Designing a minibinder against methylated-DNA--protein-cysteine methyltransferase

The target is a bacterial methylated-DNA--protein-cysteine methyltransferase.

Target sequence: MKVKTTYYKSPIGILEIVGDKEGVQKLSILDVDFTTPLKEEIPKELQQCVEQLDEYFAGGRKEFHIQLNPKGTEFQQKVWKELLNIPFAKTRTYLEQTKALGDVKAIRAVASANGKNPIAIIIPCHRVIGSDGSLTGFASGIWRKKWLLEHESPAKQQKLF

Starting binder: MKLTKKELKELYEKLKKEAKELYKEEGGPQKMEDLTDEEAELVRKYNYIEWLYLRANGKAYRR

A model of the two together, with the target as the first chain:
Amino acid sequence: MKVKTTYYKSPIGILEIVGDKEGVQKLSILDVDFTTPLKEEIPKELQQCVEQLDEYFAGGRKEFHIQLNPKGTEFQQKVWKELLNIPFAKTRTYLEQTKALGDVKAIRAVASANGKNPIAIIIPCHRVIGSDGSLTGFASGIWRKKWLLEHESPAKQQKLF
Amino acid sequence: MKLTKKELKELYEKLKKEAKELYKEEGGPQKMEDLTDEEAELVRKYNYIEWLYLRANGKAYRR
């Protein structure tokens, strides 16, 4: 009913986190925000999310155990739920993702749903890549997608930034 | 980390000031693509150093 908002300052920008007792609804990655005050008290509904994100960025967490409540069409929610099956440090192509949903003709709609993912990082749309290995289609910028994939990789051989 | 806590604080405050100048009129985060490559690197460096600084100071983000 009453949504709460909090912020986490991450290595790839400020994470804006929105949710309530029914779960996290949104995680957006912002470039820079000098006007949002850093608050020490995090809403109770969002404390677990912030703690797990901190553990993820510090390198100690590979899976999230957070109640999610993303808003979207039935098709979008099906796509986002399937994304949760892509393990830490693993990737899938758009075609593989689409086949897992049971309709290979839907690849364009699946890619569109990936781009509308309301809960970045936790719903791991950054783990979907082109069949040639390209990193297209990340709403918060390709450099962030690269950063996340490199962060999850035990061998950090590629550094474009 | 090779920086002392004092050096990290000084670097953080320097980068914060420099990044703030890039966004002084409007803090539009979706304007990252409007930056030169050099300016974008400054913002990326600022984000990382800020994260290190906050963690080194035991900020509530961990609990």

All structures here are predictions, and every verdict on binding is computed from their interfaces rather than measured.

What do the binder edits A19E, R44Q and N47D do, given that Ala19, Arg44 and Asn47 touch target Phe34, Trp143 and Pro11, respectively? The variant is predicted to bind more weakly and cannot be placed reliably. Acidic groups may suit these nonpolar partners poorly, though no edit is tested alone.

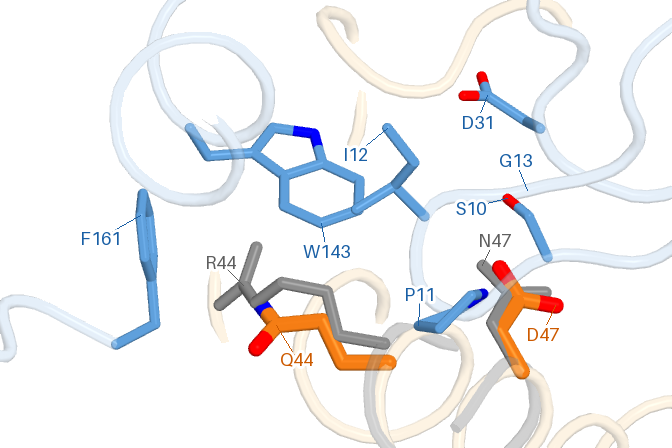
R44Q and N47D near target Pro11 and Trp143, with old side chains gray, new ones orange and target residues blue. These views use one predicted model apiece and draw its polar contacts as dashes; the text counts only contacts that most of the models share.

Binder Lys20 touches target Phe34, Glu50 forms a salt bridge with target Lys9, and Tyr61 meets target Leu38 and Val50. How do K20W, E50Q and Y61I fare? The modelled interaction gets weaker, leaving no dependable pose. Neutral glutamine cannot keep the salt bridge, which is one possible cause.

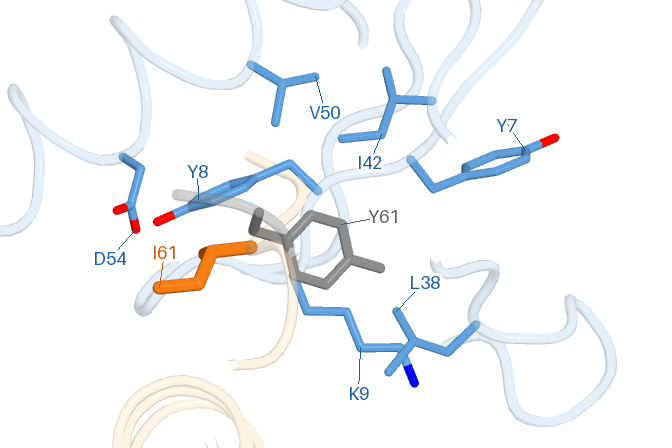
Y61I near target Leu38, Ile42 and Val50.

What about E41D, N47Q and Y61I, where binder Glu41 has no steady partner and the other two have the contacts just described? The combination is predicted to be harmful. Its placement is too uncertain to explain why, and the starting binder remains the parent sequence.

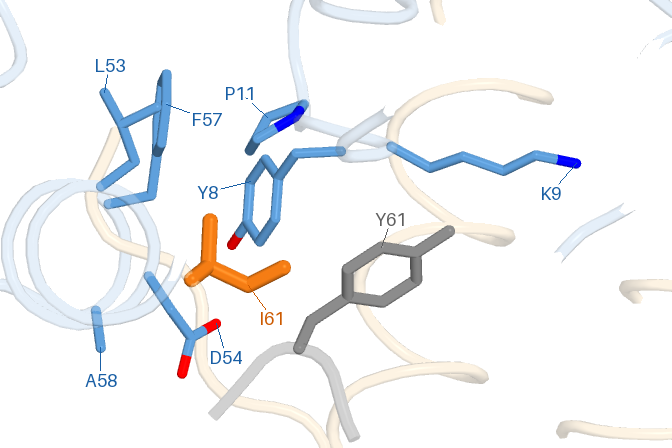
Y61I with target Tyr8, Lys9 and Asp54.

Ala60, in the binder's tail loop, only grazes target Ile42. What does A60I do? It is predicted to be helpful and joins the parent sequence. Ile60 rests against target Tyr8, and its larger side chain may cover surface that alanine cannot reach.

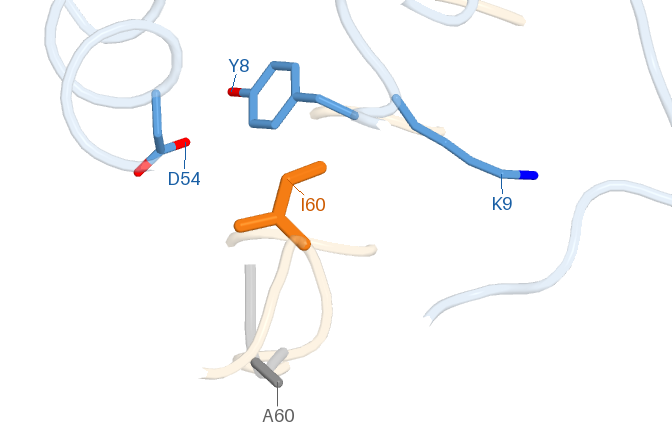
A60I beside target Tyr8, Lys9 and Asp54.

On the binder's second helix, Arg44 touches target Trp143, while Asn47 now just brushes the target from Ser10 to Gly13. What follows from R44K and N47M? The modelled interaction gets much stronger, and both edits are kept. Lys44 stays on Trp143, and Met47 reaches target Ile12, Val32 and Trp143. Flexible, nonpolar methionine probably suits this hydrophobic patch, although its contribution cannot be separated from lysine's.

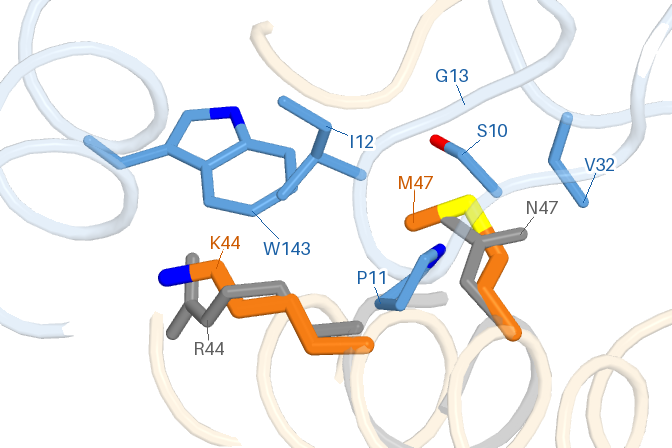
N47M and R44K near target Ile12, Val32 and Trp143.

How does the binder respond to L54K and R62K, when Leu54 lies against target Lys9 and Pro37, and Arg62 against target Lys39? The pair is predicted to diminish binding. Lys54 brings a positive charge close to target Lys9, suggesting repulsion, and Lys62 finds no lasting contact.

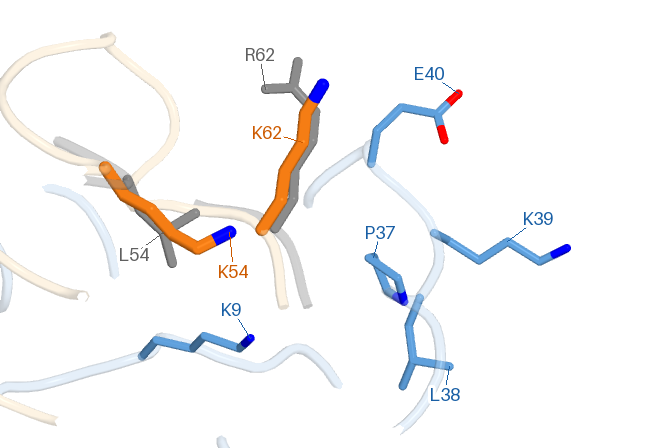
R62K and L54K with target Lys9, Pro37 and Lys39.

With binder Ile60 resting on target Tyr8, what is the effect of I60F? It is predicted to be harmless but no gain, so isoleucine stays. Phe60 has no steady partner, while packing against target Asp54 passes from binder Tyr61 to Arg55. The Tyr8 contact at this position therefore seems dispensable.

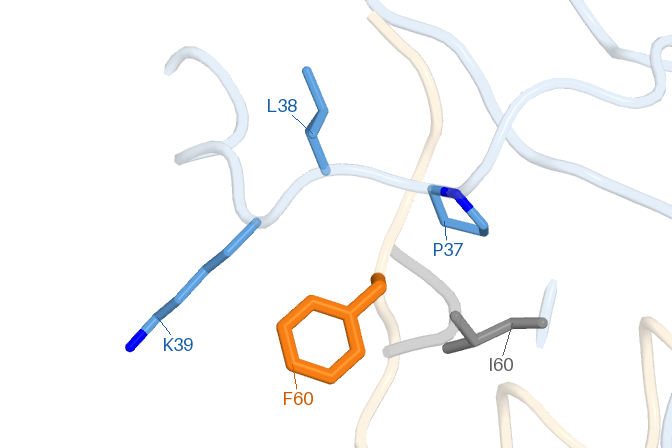
I60F with target Pro37, Leu38 and Lys39.

Binder Met47 sits among target Ile12, Val32 and Trp143. How does M47F compare? Predicted binding is about the same, and the parent sequence keeps methionine. Phe47 touches target Ile12, Gly13, Phe34 and Trp143, suggesting that the patch accepts more than one large nonpolar side chain.

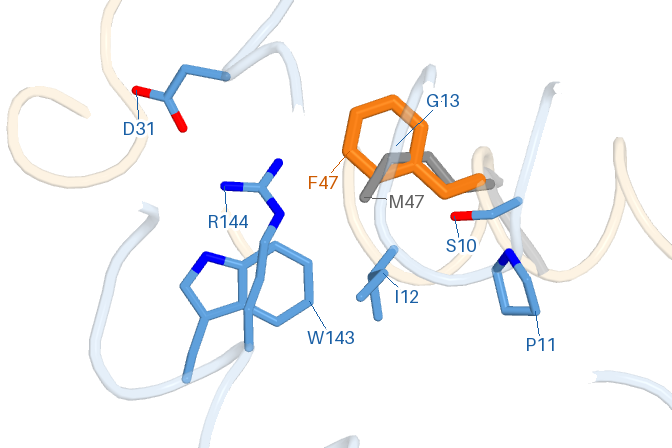
M47F near target Ile12, Gly13 and Trp143.

What happens with A19Y, R55W and I60F, where binder Ala19 touches target Phe34, Arg55 makes a salt bridge with target Asp54, and Ile60 meets target Tyr8? This variant is predicted to bind far more weakly. The binder shifts: Tyr19 keeps Phe34 and hydrogen bonds to the backbone of target Val32, Trp55 meets target Ala58 and Leu160, and Phe60 makes only glancing contacts. Since I60F alone is neutral, suspicion falls on the lost salt bridge or the added bulk at 19 and 55.

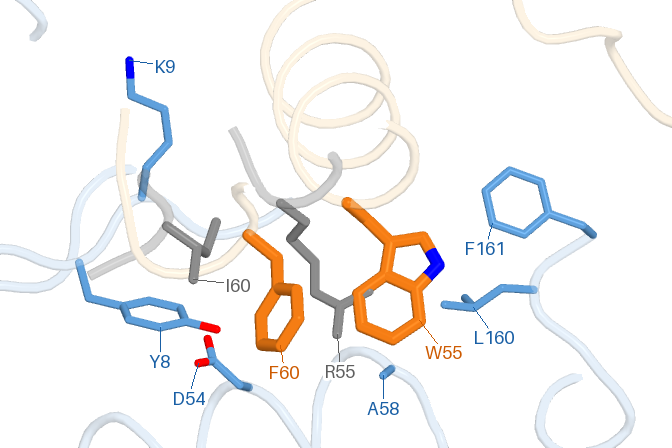
I60F and R55W with target Tyr8, Asp54, Ala58 and Leu160.

Suppose A19V changes the binder residue facing target Phe34, and M47H the one among target Ile12, Val32 and Trp143. What results? The modelled interaction gets weaker. Val19 retains Phe34, while His47 touches target Pro11, Ile12 and Gly13 and hydrogen bonds to the backbone of target Asp31. That bond may not repay the nonpolar packing lost at Val32 and Trp143.

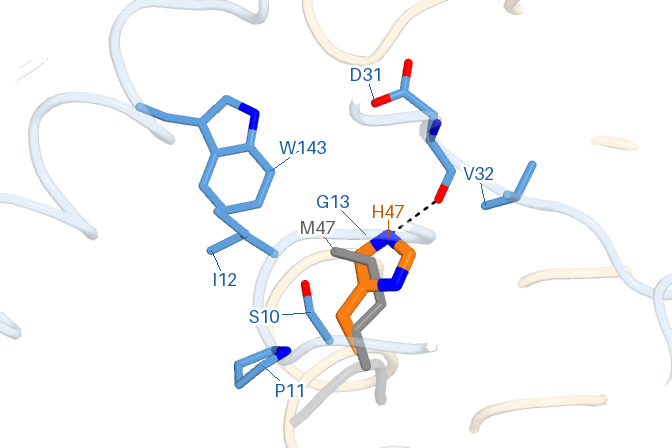
M47H near target Ile12, Asp31, Val32 and Trp143.

And if M47H, at that same patch, comes with L52E, at a binder position with no steady target contact? The pair is predicted to be very harmful. His47 touches only target Gly13, and Glu52 gains no partner. Lost packing probably matters again, and glutamate might also unsettle the binder's fold, though the contacts do not show this.

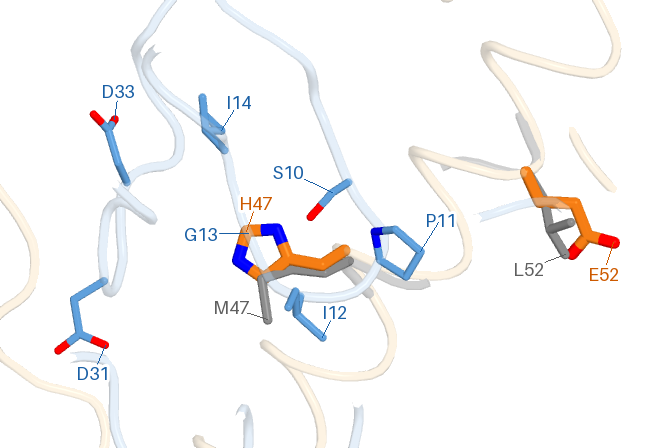
M47H and L52E with target Pro11, Ile12 and Gly13.

In the binder's tail, Lys59 skims target Lys39, while Tyr61 contacts target Ile42, Val50, Glu51 and Asp54, hydrogen bonding to the last. What do K59E and Y61F change? The modelled interaction holds about steady, and neither is adopted. Glu59 has no regular partner, while Phe61 keeps Val50, Glu51 and Asp54, so the ring may matter more than the hydroxyl.

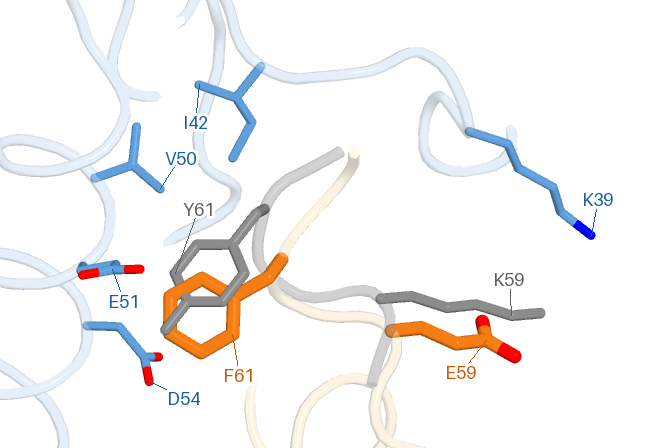
Y61F and K59E near target Lys39, Val50, Glu51 and Asp54.

What does I60Y do in place of the binder isoleucine that touches target Tyr8? Predicted binding hardly moves, and Ile60 stays. Tyr60 makes only faint contacts, and binder Tyr61 loses target Ile42, Val50 and Glu51. New packing of binder Tyr48 on target Phe161, and of Arg55 on target Asp54, may compensate.

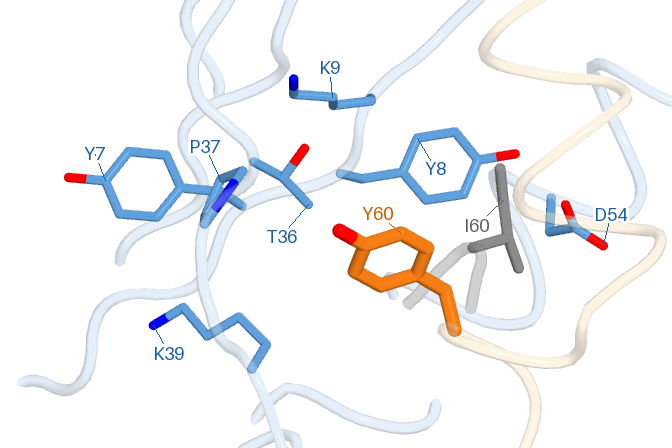
I60Y with target Tyr7, Tyr8, Pro37 and Lys39.

Binder Arg55, on the second helix, pairs its charge with target Asp54. How does R55N fare? It is predicted to diminish binding. Asn55 has no lasting contact, the binder shifts, and its tail loses packing on target Tyr8, Ile42 and Val50. The salt bridge, which a short neutral side chain cannot make, probably helps position this end.

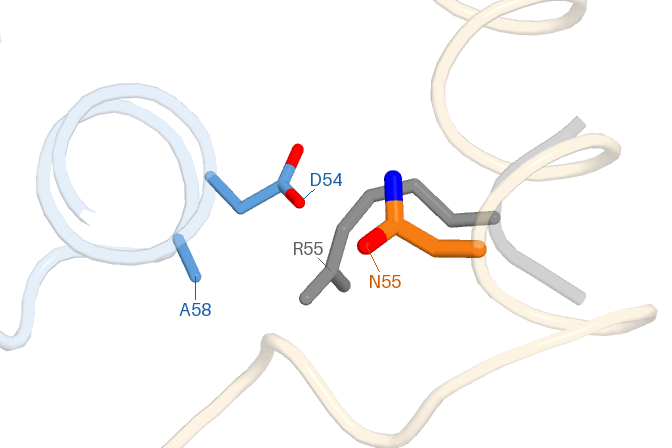
R55N beside target Asp54 and Ala58.

On the binder's first helix, Ala19 touches target Phe34, while Lys24 and Glu26 have no steady target contacts. What comes of A19V, K24E and E26R? The variant is predicted to bind more tightly and becomes the parent sequence. Val19 stays on Phe34, and Glu24 and Arg26 remain without partners. Elsewhere, binder Tyr23 gains a hydrogen bond to the backbone of target Val32, Pro29 meets target Asp33, and Tyr61 meets target Tyr8. The helix may sit better, but no single edit can be credited.

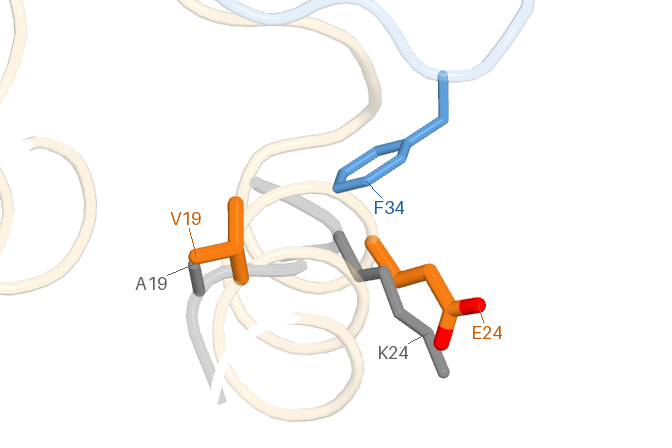
A19V and K24E with target Phe34.

What if R26E and I60A restore two starting residues, where binder Arg26 has no steady partner and Ile60 touches target Tyr8 and Asp54? The modelled interaction gets weaker. Ala60 scarcely reaches either, and binder Tyr23 and Pro29 lose their newly gained contacts. This fits a preference for bulk at 60, though the charge reversal at 26 may also contribute.

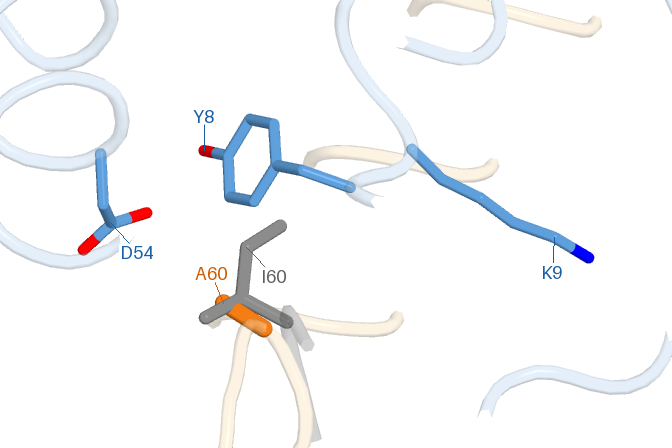
I60A near target Tyr8, Lys9 and Asp54.

Binder Trp51, on the second helix, hydrogen bonds to target Tyr8 and lies against target Ser10, Pro11, Phe57 and Ala58. What is the effect of W51L? It is predicted to diminish binding sharply, and no reliable pose emerges. Leucine is nonpolar too, but lacks the broad ring and hydrogen bond donor that probably make tryptophan an anchor.

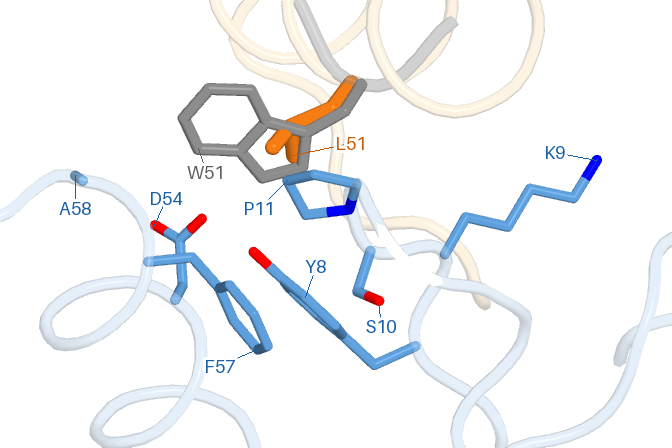
W51L with target Tyr8, Pro11, Phe57 and Ala58.

How do Y46H and M47V fare, given that binder Tyr46 covers target Val32 and Phe34, and Met47 meets target Ile12, Val32 and Trp143? Together they are predicted to be very harmful. His46 merely brushes target Asp33, Val47 reaches only target Pro11 and Ile12, and binder Tyr23 loses its hold on Val32. The smaller side chains likely leave this hydrophobic surface poorly covered.

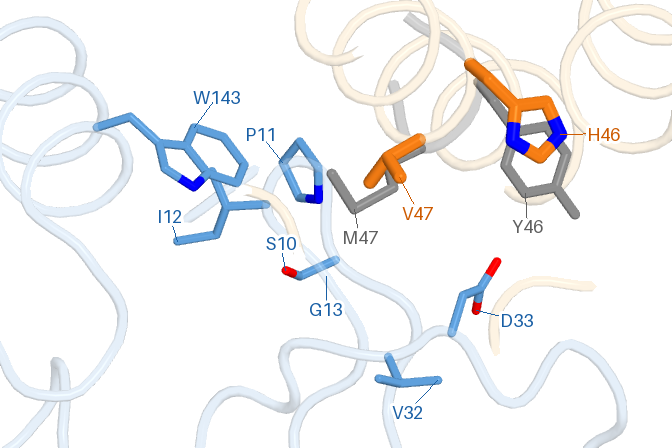
M47V and Y46H near target Ile12, Val32, Asp33 and Trp143.

The best design overall carries A19V, K24E, E26R, R44K, N47M and A60I. It is predicted to bind far more tightly than the starting binder, with a confidently modelled interface.

Final binder: MKLTKKELKELYEKLKKEVKELYEERGGPQKMEDLTDEEAELVKKYMYIEWLYLRANGKIYRR

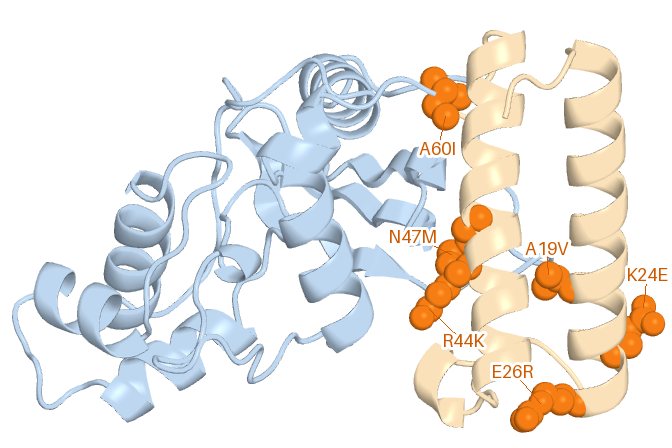
The final complex, with the target pale blue, the binder pale orange and side chains that differ from the start as orange spheres.

For this target, the predictions favor tryptophan at binder position 51, against target Tyr8, Pro11 and Phe57, and a large nonpolar residue at 47, methionine or phenylalanine, against target Ile12 and Trp143. The favored design also covers target Val32 and Phe34 with binder Tyr23 and Tyr46, with Val19 beside Phe34. Charges are complementary, pairing binder Arg55 with target Asp54 and, on less direct evidence, Glu50 with target Lys9. The binder's tail is more forgiving, accepting isoleucine, phenylalanine or tyrosine at 60 and tyrosine or phenylalanine at 61.

The predictions disfavor leucine at binder position 51 and losing the salt bridge at 55. Variants with several edits also argue against polar or small residues at 47, histidine at 46, and a positive charge at 54 next to target Lys9.